# Shaping a nanobody against a DUF2188 domain

The surface covered by the starting nanobody spanned several strands and neighboring loops of its target, a DUF2188 domain-containing protein from Gammaproteobacteria. It mixed aromatic and aliphatic side chains with polar and acidic ones. All structures here were computed rather than measured, so every effect on binding should be read as a prediction.

Target sequence: MASESRRRYRYGLFLNPQKRDPVVASLEAAESEARKMSLANNGTPVAVWDSSDRTIKLFAGYEVFEPARH

Starting nanobody: QVQLVESGGGLVQAGGSLRLSCAVSGRISSTAIMGWFRQAPGKEREFVAGIRWSSGRTYVADSAKGRFTISRDNAKNSVYLQMDSLKPEDTALYYCAAIDLKDLTGLYLALGFQYWGQGTQVTVSS

Residues were numbered sequentially along each chain, without an antibody numbering scheme. Each step edited the incumbent, the best nanobody so far, and its edits were carried forward only if the variant ranked higher.

## Step 1: R57Y and L109P

In the binder's CDR2, R57 hydrogen-bonded to the backbone of target N42, while L109 in CDR3 had no steady partner. The variant ranked lower. Y57 lay against target N42 and T44, P109 only grazed the surface, and the pose shifted. Either the lost hydrogen bond or proline's rigidity may have been responsible.

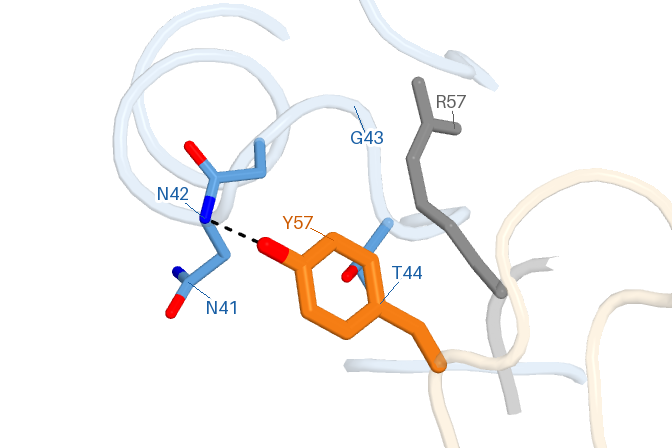
R57Y is shown beside target N42 and T44, with the old side chain gray, the new one orange and target residues blue. The close-ups each come from a single predicted structure, whose polar contacts are dashed; the text follows the consensus of the predictions, so the two can differ.

## Step 2: I99L

I99 in CDR3 rested against target F14. Leucine ranked lower. It met target L15 instead, and binder L101 lost contact with target L58. Moving the side chain's branch point apparently disturbed the surrounding packing.

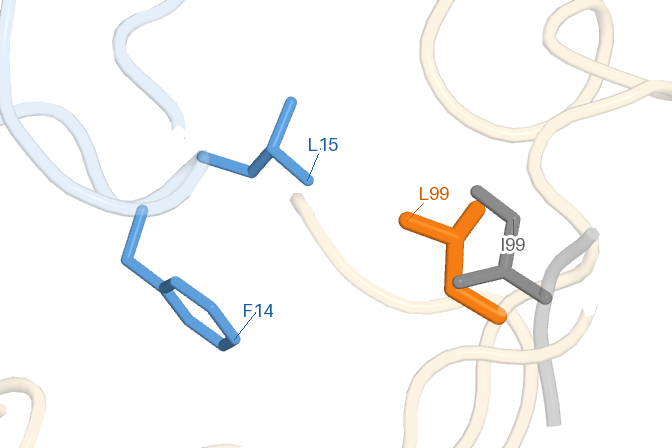
I99L is shown with target F14 and L15.

## Step 3: T31N and L101F

T31 in CDR1 touched target F65, and L101 in CDR3 touched target L58 and F65. Together, the edits ranked far lower, and no reliable pose emerged. Crowding around target F65 was plausible, but neither edit was tested alone.

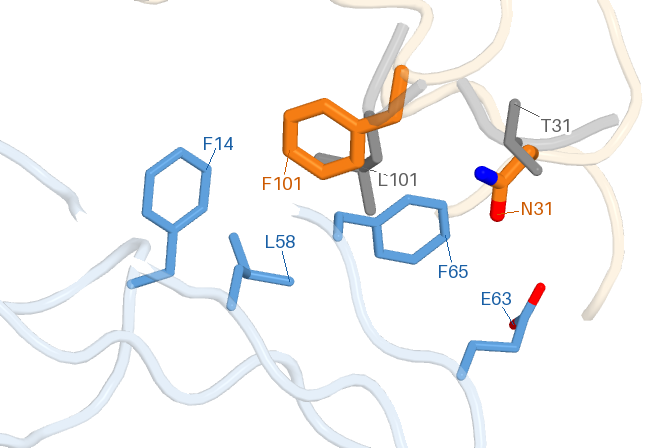
T31N and L101F are overlaid on the earlier pose near target F14, L58, E63 and F65.

## Step 4: L104Y and Y108W

In CDR3, L104 contacted target L58, F65, E66 and P67 and shared a backbone hydrogen bond with A68. Binder Y108 lay against target W49 and D53. This pair ranked higher and became the incumbent.

Y104 kept the packing, reached target T55 and hydrogen-bonded to the backbone of F65, although the A68 bond was absent from this model. W108 kept tyrosine's partners and added target R10, Q18 and K19. It also hydrogen-bonded to target D21 and the Q18 backbone, while its own backbone paired with that of D53. Larger aromatics bearing polar groups probably suited this mixed surface, though the credit could not be divided between the edits.

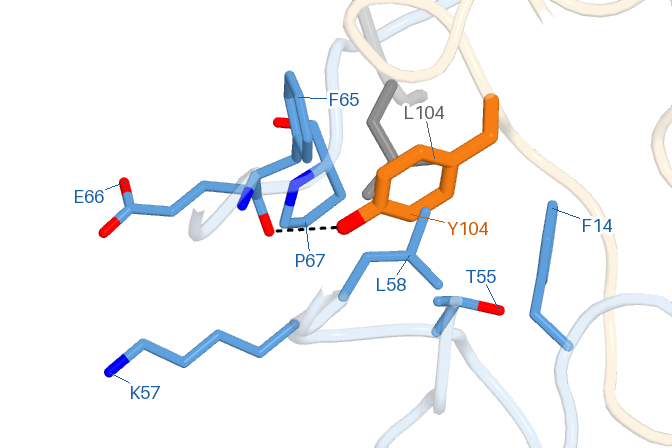
L104Y is shown among target T55, L58, F65, E66 and P67.

## Step 5: Y59H

Y59 in CDR2 covered target L15, G43, T44 and P45. With histidine, the design ranked far lower and could not be placed with confidence. The smaller, more polar ring probably matched this largely nonpolar patch poorly.

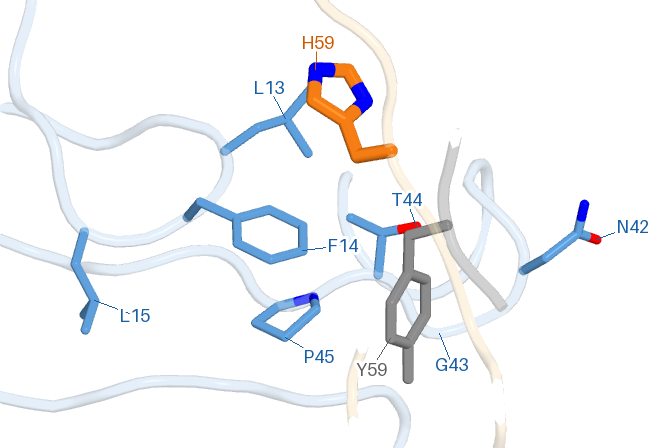
Y59H is shown with target L15, G43, T44 and P45.

## Step 6: T105H

T105 in CDR3 made no lasting contact with the target. Its replacement ranked far lower. H105 found no partner either, but the pose shifted and binder W108 lost its hydrogen bond to target Q18. Threonine may have helped shape the loop.

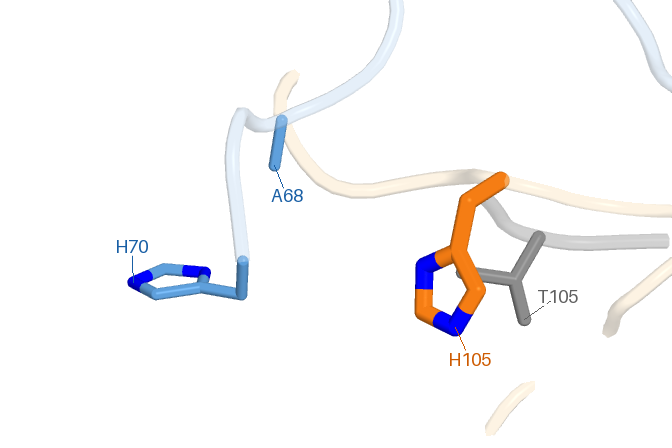
T105H is shown near target A68 and H70.

## Step 7: Y59F

This edit removed the hydroxyl from binder Y59, which sat against target L15, G43, T44 and P45. The variant ranked higher and took over as incumbent. F59 had the same partners, so contacts alone did not explain the gain. Alongside the histidine result, it suggested a preference for a nonpolar aromatic ring, which costs less to withdraw from water.

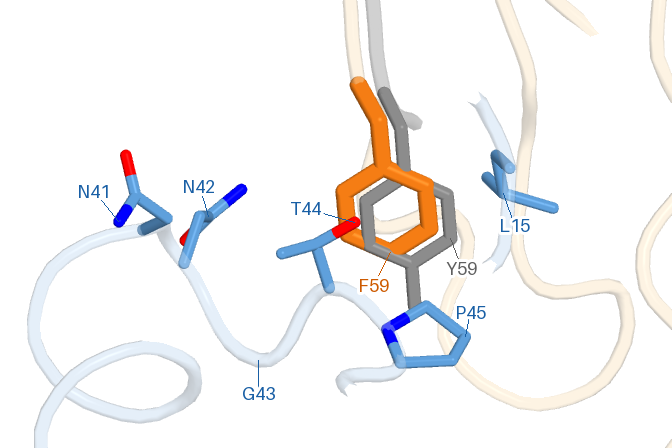
Y59F is shown beside target L15, G43, T44 and P45.

## Step 8: G106E

G106 in CDR3 hydrogen-bonded through its backbone to target T55. Glutamate ranked far lower. It leaned on target R54 and P67 but lost glycine's bonds, although binder L107 picked up a bond to target T55. The loop may have needed a backbone conformation that glycine adopts most easily.

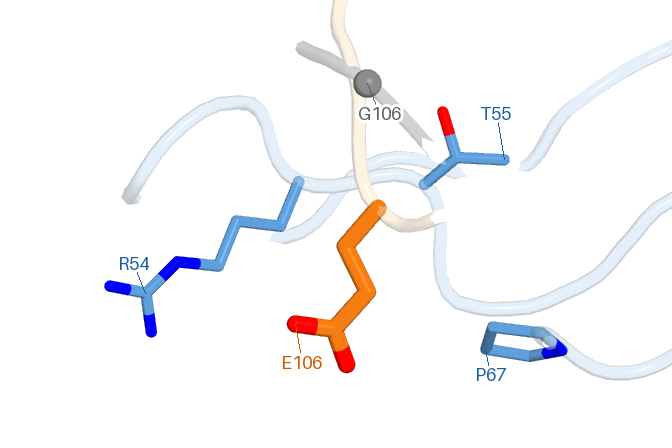
G106E is shown with target R54, T55 and P67.

## Step 9: R57T and W108Y

Binder R57 hydrogen-bonded to target N42, while W108 engaged target R10, Q18, K19, D21, W49 and D53. The resulting design ranked far lower. T57 touched target N42 without bonding, and Y108 reached only target P17, W49 and D53. Hydrogen bonds lost at either position could have contributed.

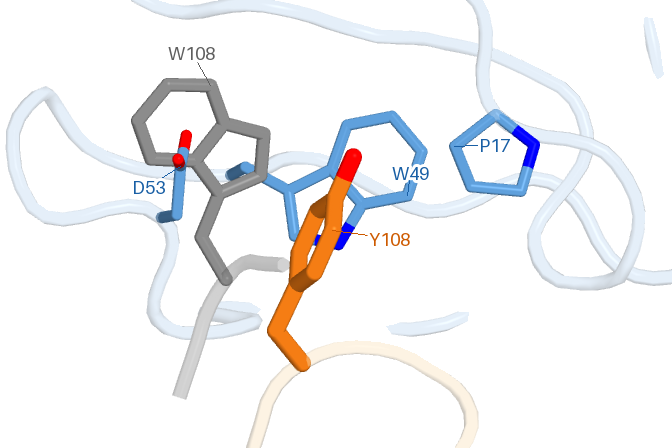
W108Y is shown near target P17, W49 and D53, with the old binder overlaid on the new pose.

## Step 10: L107R

L107 in CDR3 lay along target D53 and R54. Arginine ranked lower, despite forming a salt bridge with target D53 and new hydrogen bonds. Its charge sat close to target R10, which binder W108 no longer touched, and binder G106 lost its backbone pairing with target T55. Repulsion and loop rearrangement probably outweighed the gains.

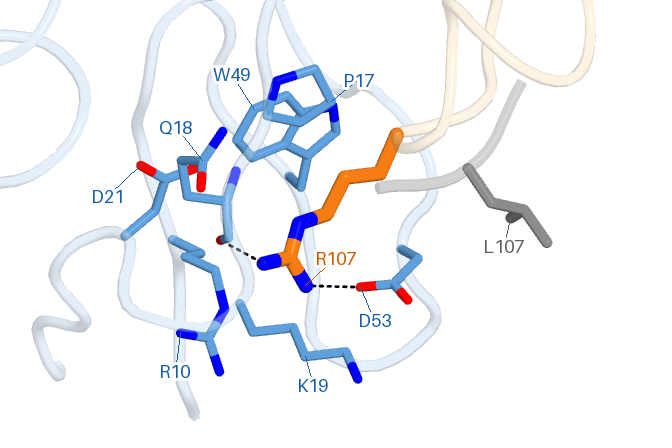
L107R is shown among target R10, Q18, W49 and D53.

## Step 11: T58R and G106R

The backbone of T58 in CDR2 hydrogen-bonded to target N42, as that of binder G106 did to target T55. The double edit ranked far lower. In a shifted pose, R58 merely brushed target N42 and R106 had no stable contact. Losing glycine may again have mattered, though T58R could have shared the blame.

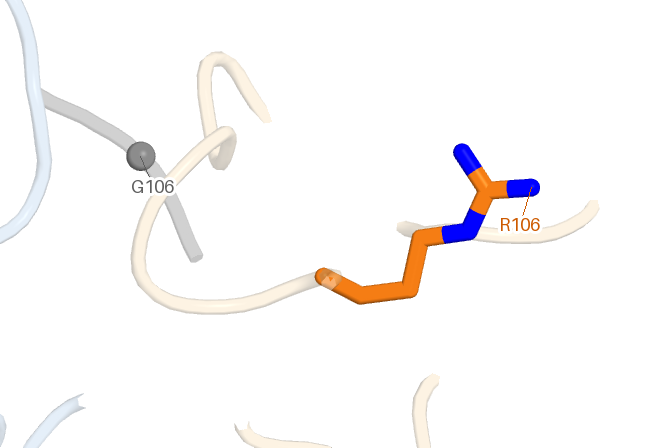
G106R is shown with the old binder overlaid on the new pose and no target residue close enough to draw.

## Step 12: L101H

In the incumbent, L101 nestled among target F14, P45 and F65. Histidine ranked far lower, leaving the pose uncertain. This hydrophobic cluster seemed to favor an aliphatic side chain over a ring, consistent with step 3.

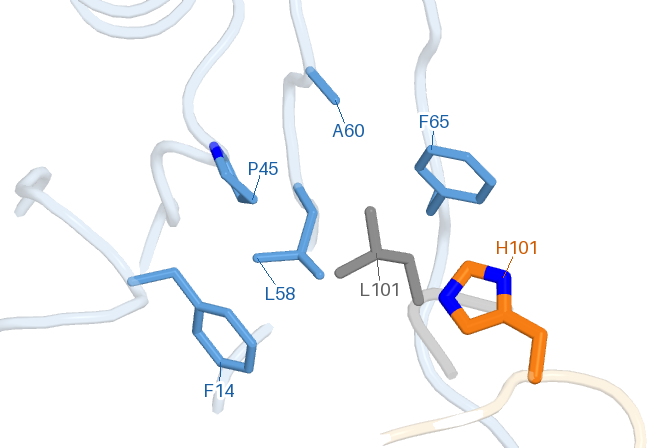
L101H is overlaid on the earlier pose near target F14, P45 and F65.

## Step 13: I99P and G106F

Binder I99 contacted target F14, and binder G106 bonded to target T55. Changing both gave a design that ranked far lower and lacked a dependable pose. Adding proline and removing glycine each restrict the backbone, so either could have distorted CDR3.

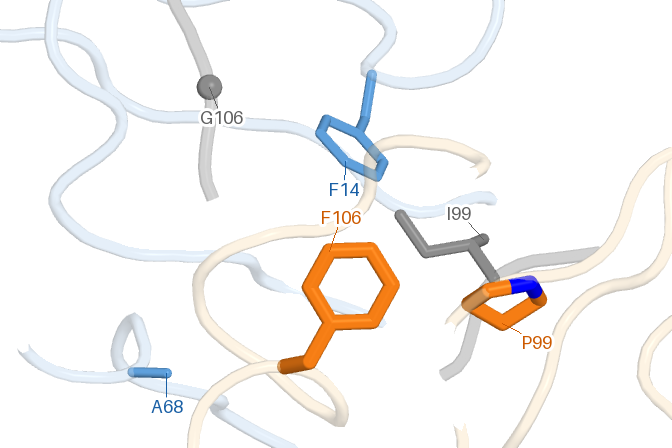
I99P and G106F are overlaid on the earlier pose near target F14 and A68.

## Step 14: R52T

R52 in CDR2 formed a salt bridge with target E63. The threonine variant ranked far lower, with no trustworthy placement. A short, neutral side chain could not replace that charge pair, which probably helped orient the nanobody.

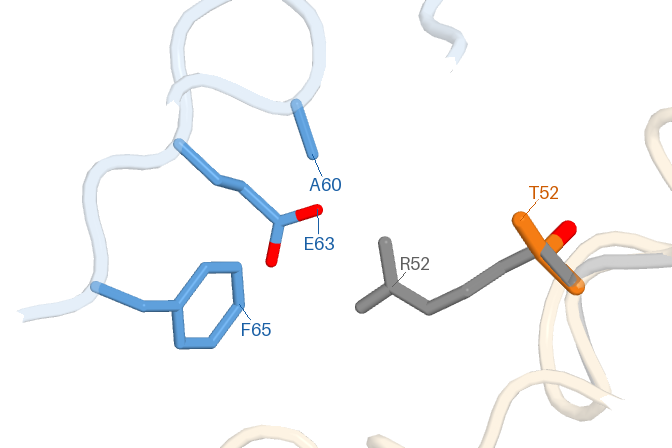
R52T is overlaid on the earlier pose near target A60, E63 and F65.

## Step 15: T105I

Binder T105 only skimmed target A68 in the incumbent. Isoleucine ranked far lower and made no steady contact, so the interface offered little explanation. As with histidine, extra bulk or the missing hydroxyl may have upset the loop.

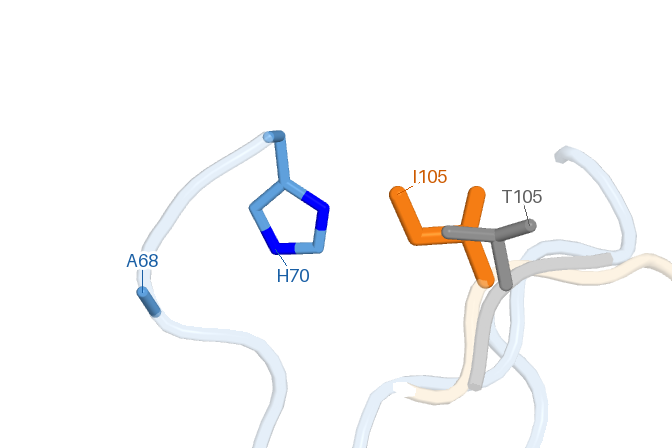
T105I is shown near target A68 and H70.

## Step 16: Y104M and W108M

Binder Y104 packed and hydrogen-bonded around target F65, while W108 did so around target Q18, W49 and D53. The methionine pair ranked far lower. The pose shifted, M104 retained only target F65, E66 and P67, and M108 touched only target P67. Flexible chains apparently could not replace broad, hydrogen-bonding rings, though the two effects were not separated.

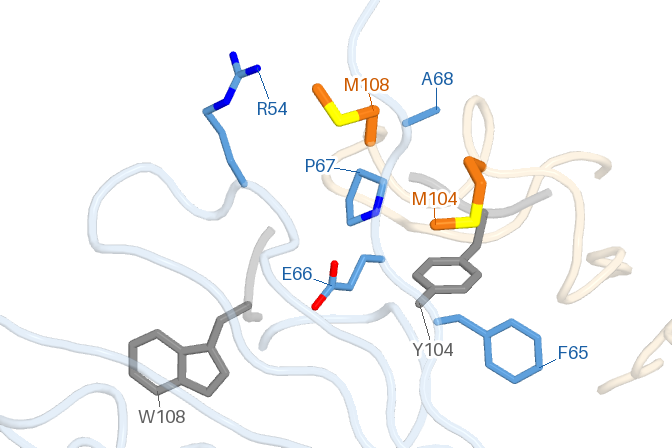
Y104M and W108M are shown near target F65, E66 and P67, with the old binder overlaid on the new pose.

## What this target wanted from a binder

The best design was the incumbent from step 7, carrying Y59F, L104Y and Y108W. It ranked far higher than the starting nanobody, and its interface was predicted with moderate confidence.

Final nanobody: QVQLVESGGGLVQAGGSLRLSCAVSGRISSTAIMGWFRQAPGKEREFVAGIRWSSGRTFVADSAKGRFTISRDNAKNSVYLQMDSLKPEDTALYYCAAIDLKDYTGLWLALGFQYWGQGTQVTVSS

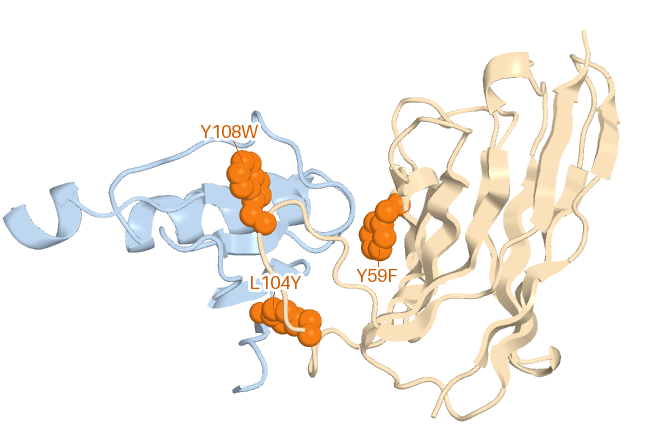
The final complex is shown with the target pale blue, the binder pale orange and the Y59F, L104Y and Y108W side chains as orange spheres.

The predictions favored hydrophobic cover for target F14, L15, P45 and F65, supplied by phenylalanine at binder position 59, isoleucine at 99 and leucine at 101. They also favored large, hydrogen-bonding aromatics at 104 and 108, adopted as a pair, and arginine at 52 opposite target E63. Support for binder R57 and T58 was weaker, since neither was edited alone.

Within CDR3, the models favored keeping threonine at 105, glycine at 106 and leucine at 107, probably to preserve the loop's shape. They argued against polar rings on the hydrophobic patches, a positive charge beside target R10, and new contacts bought at the expense of backbone pairing with target T55.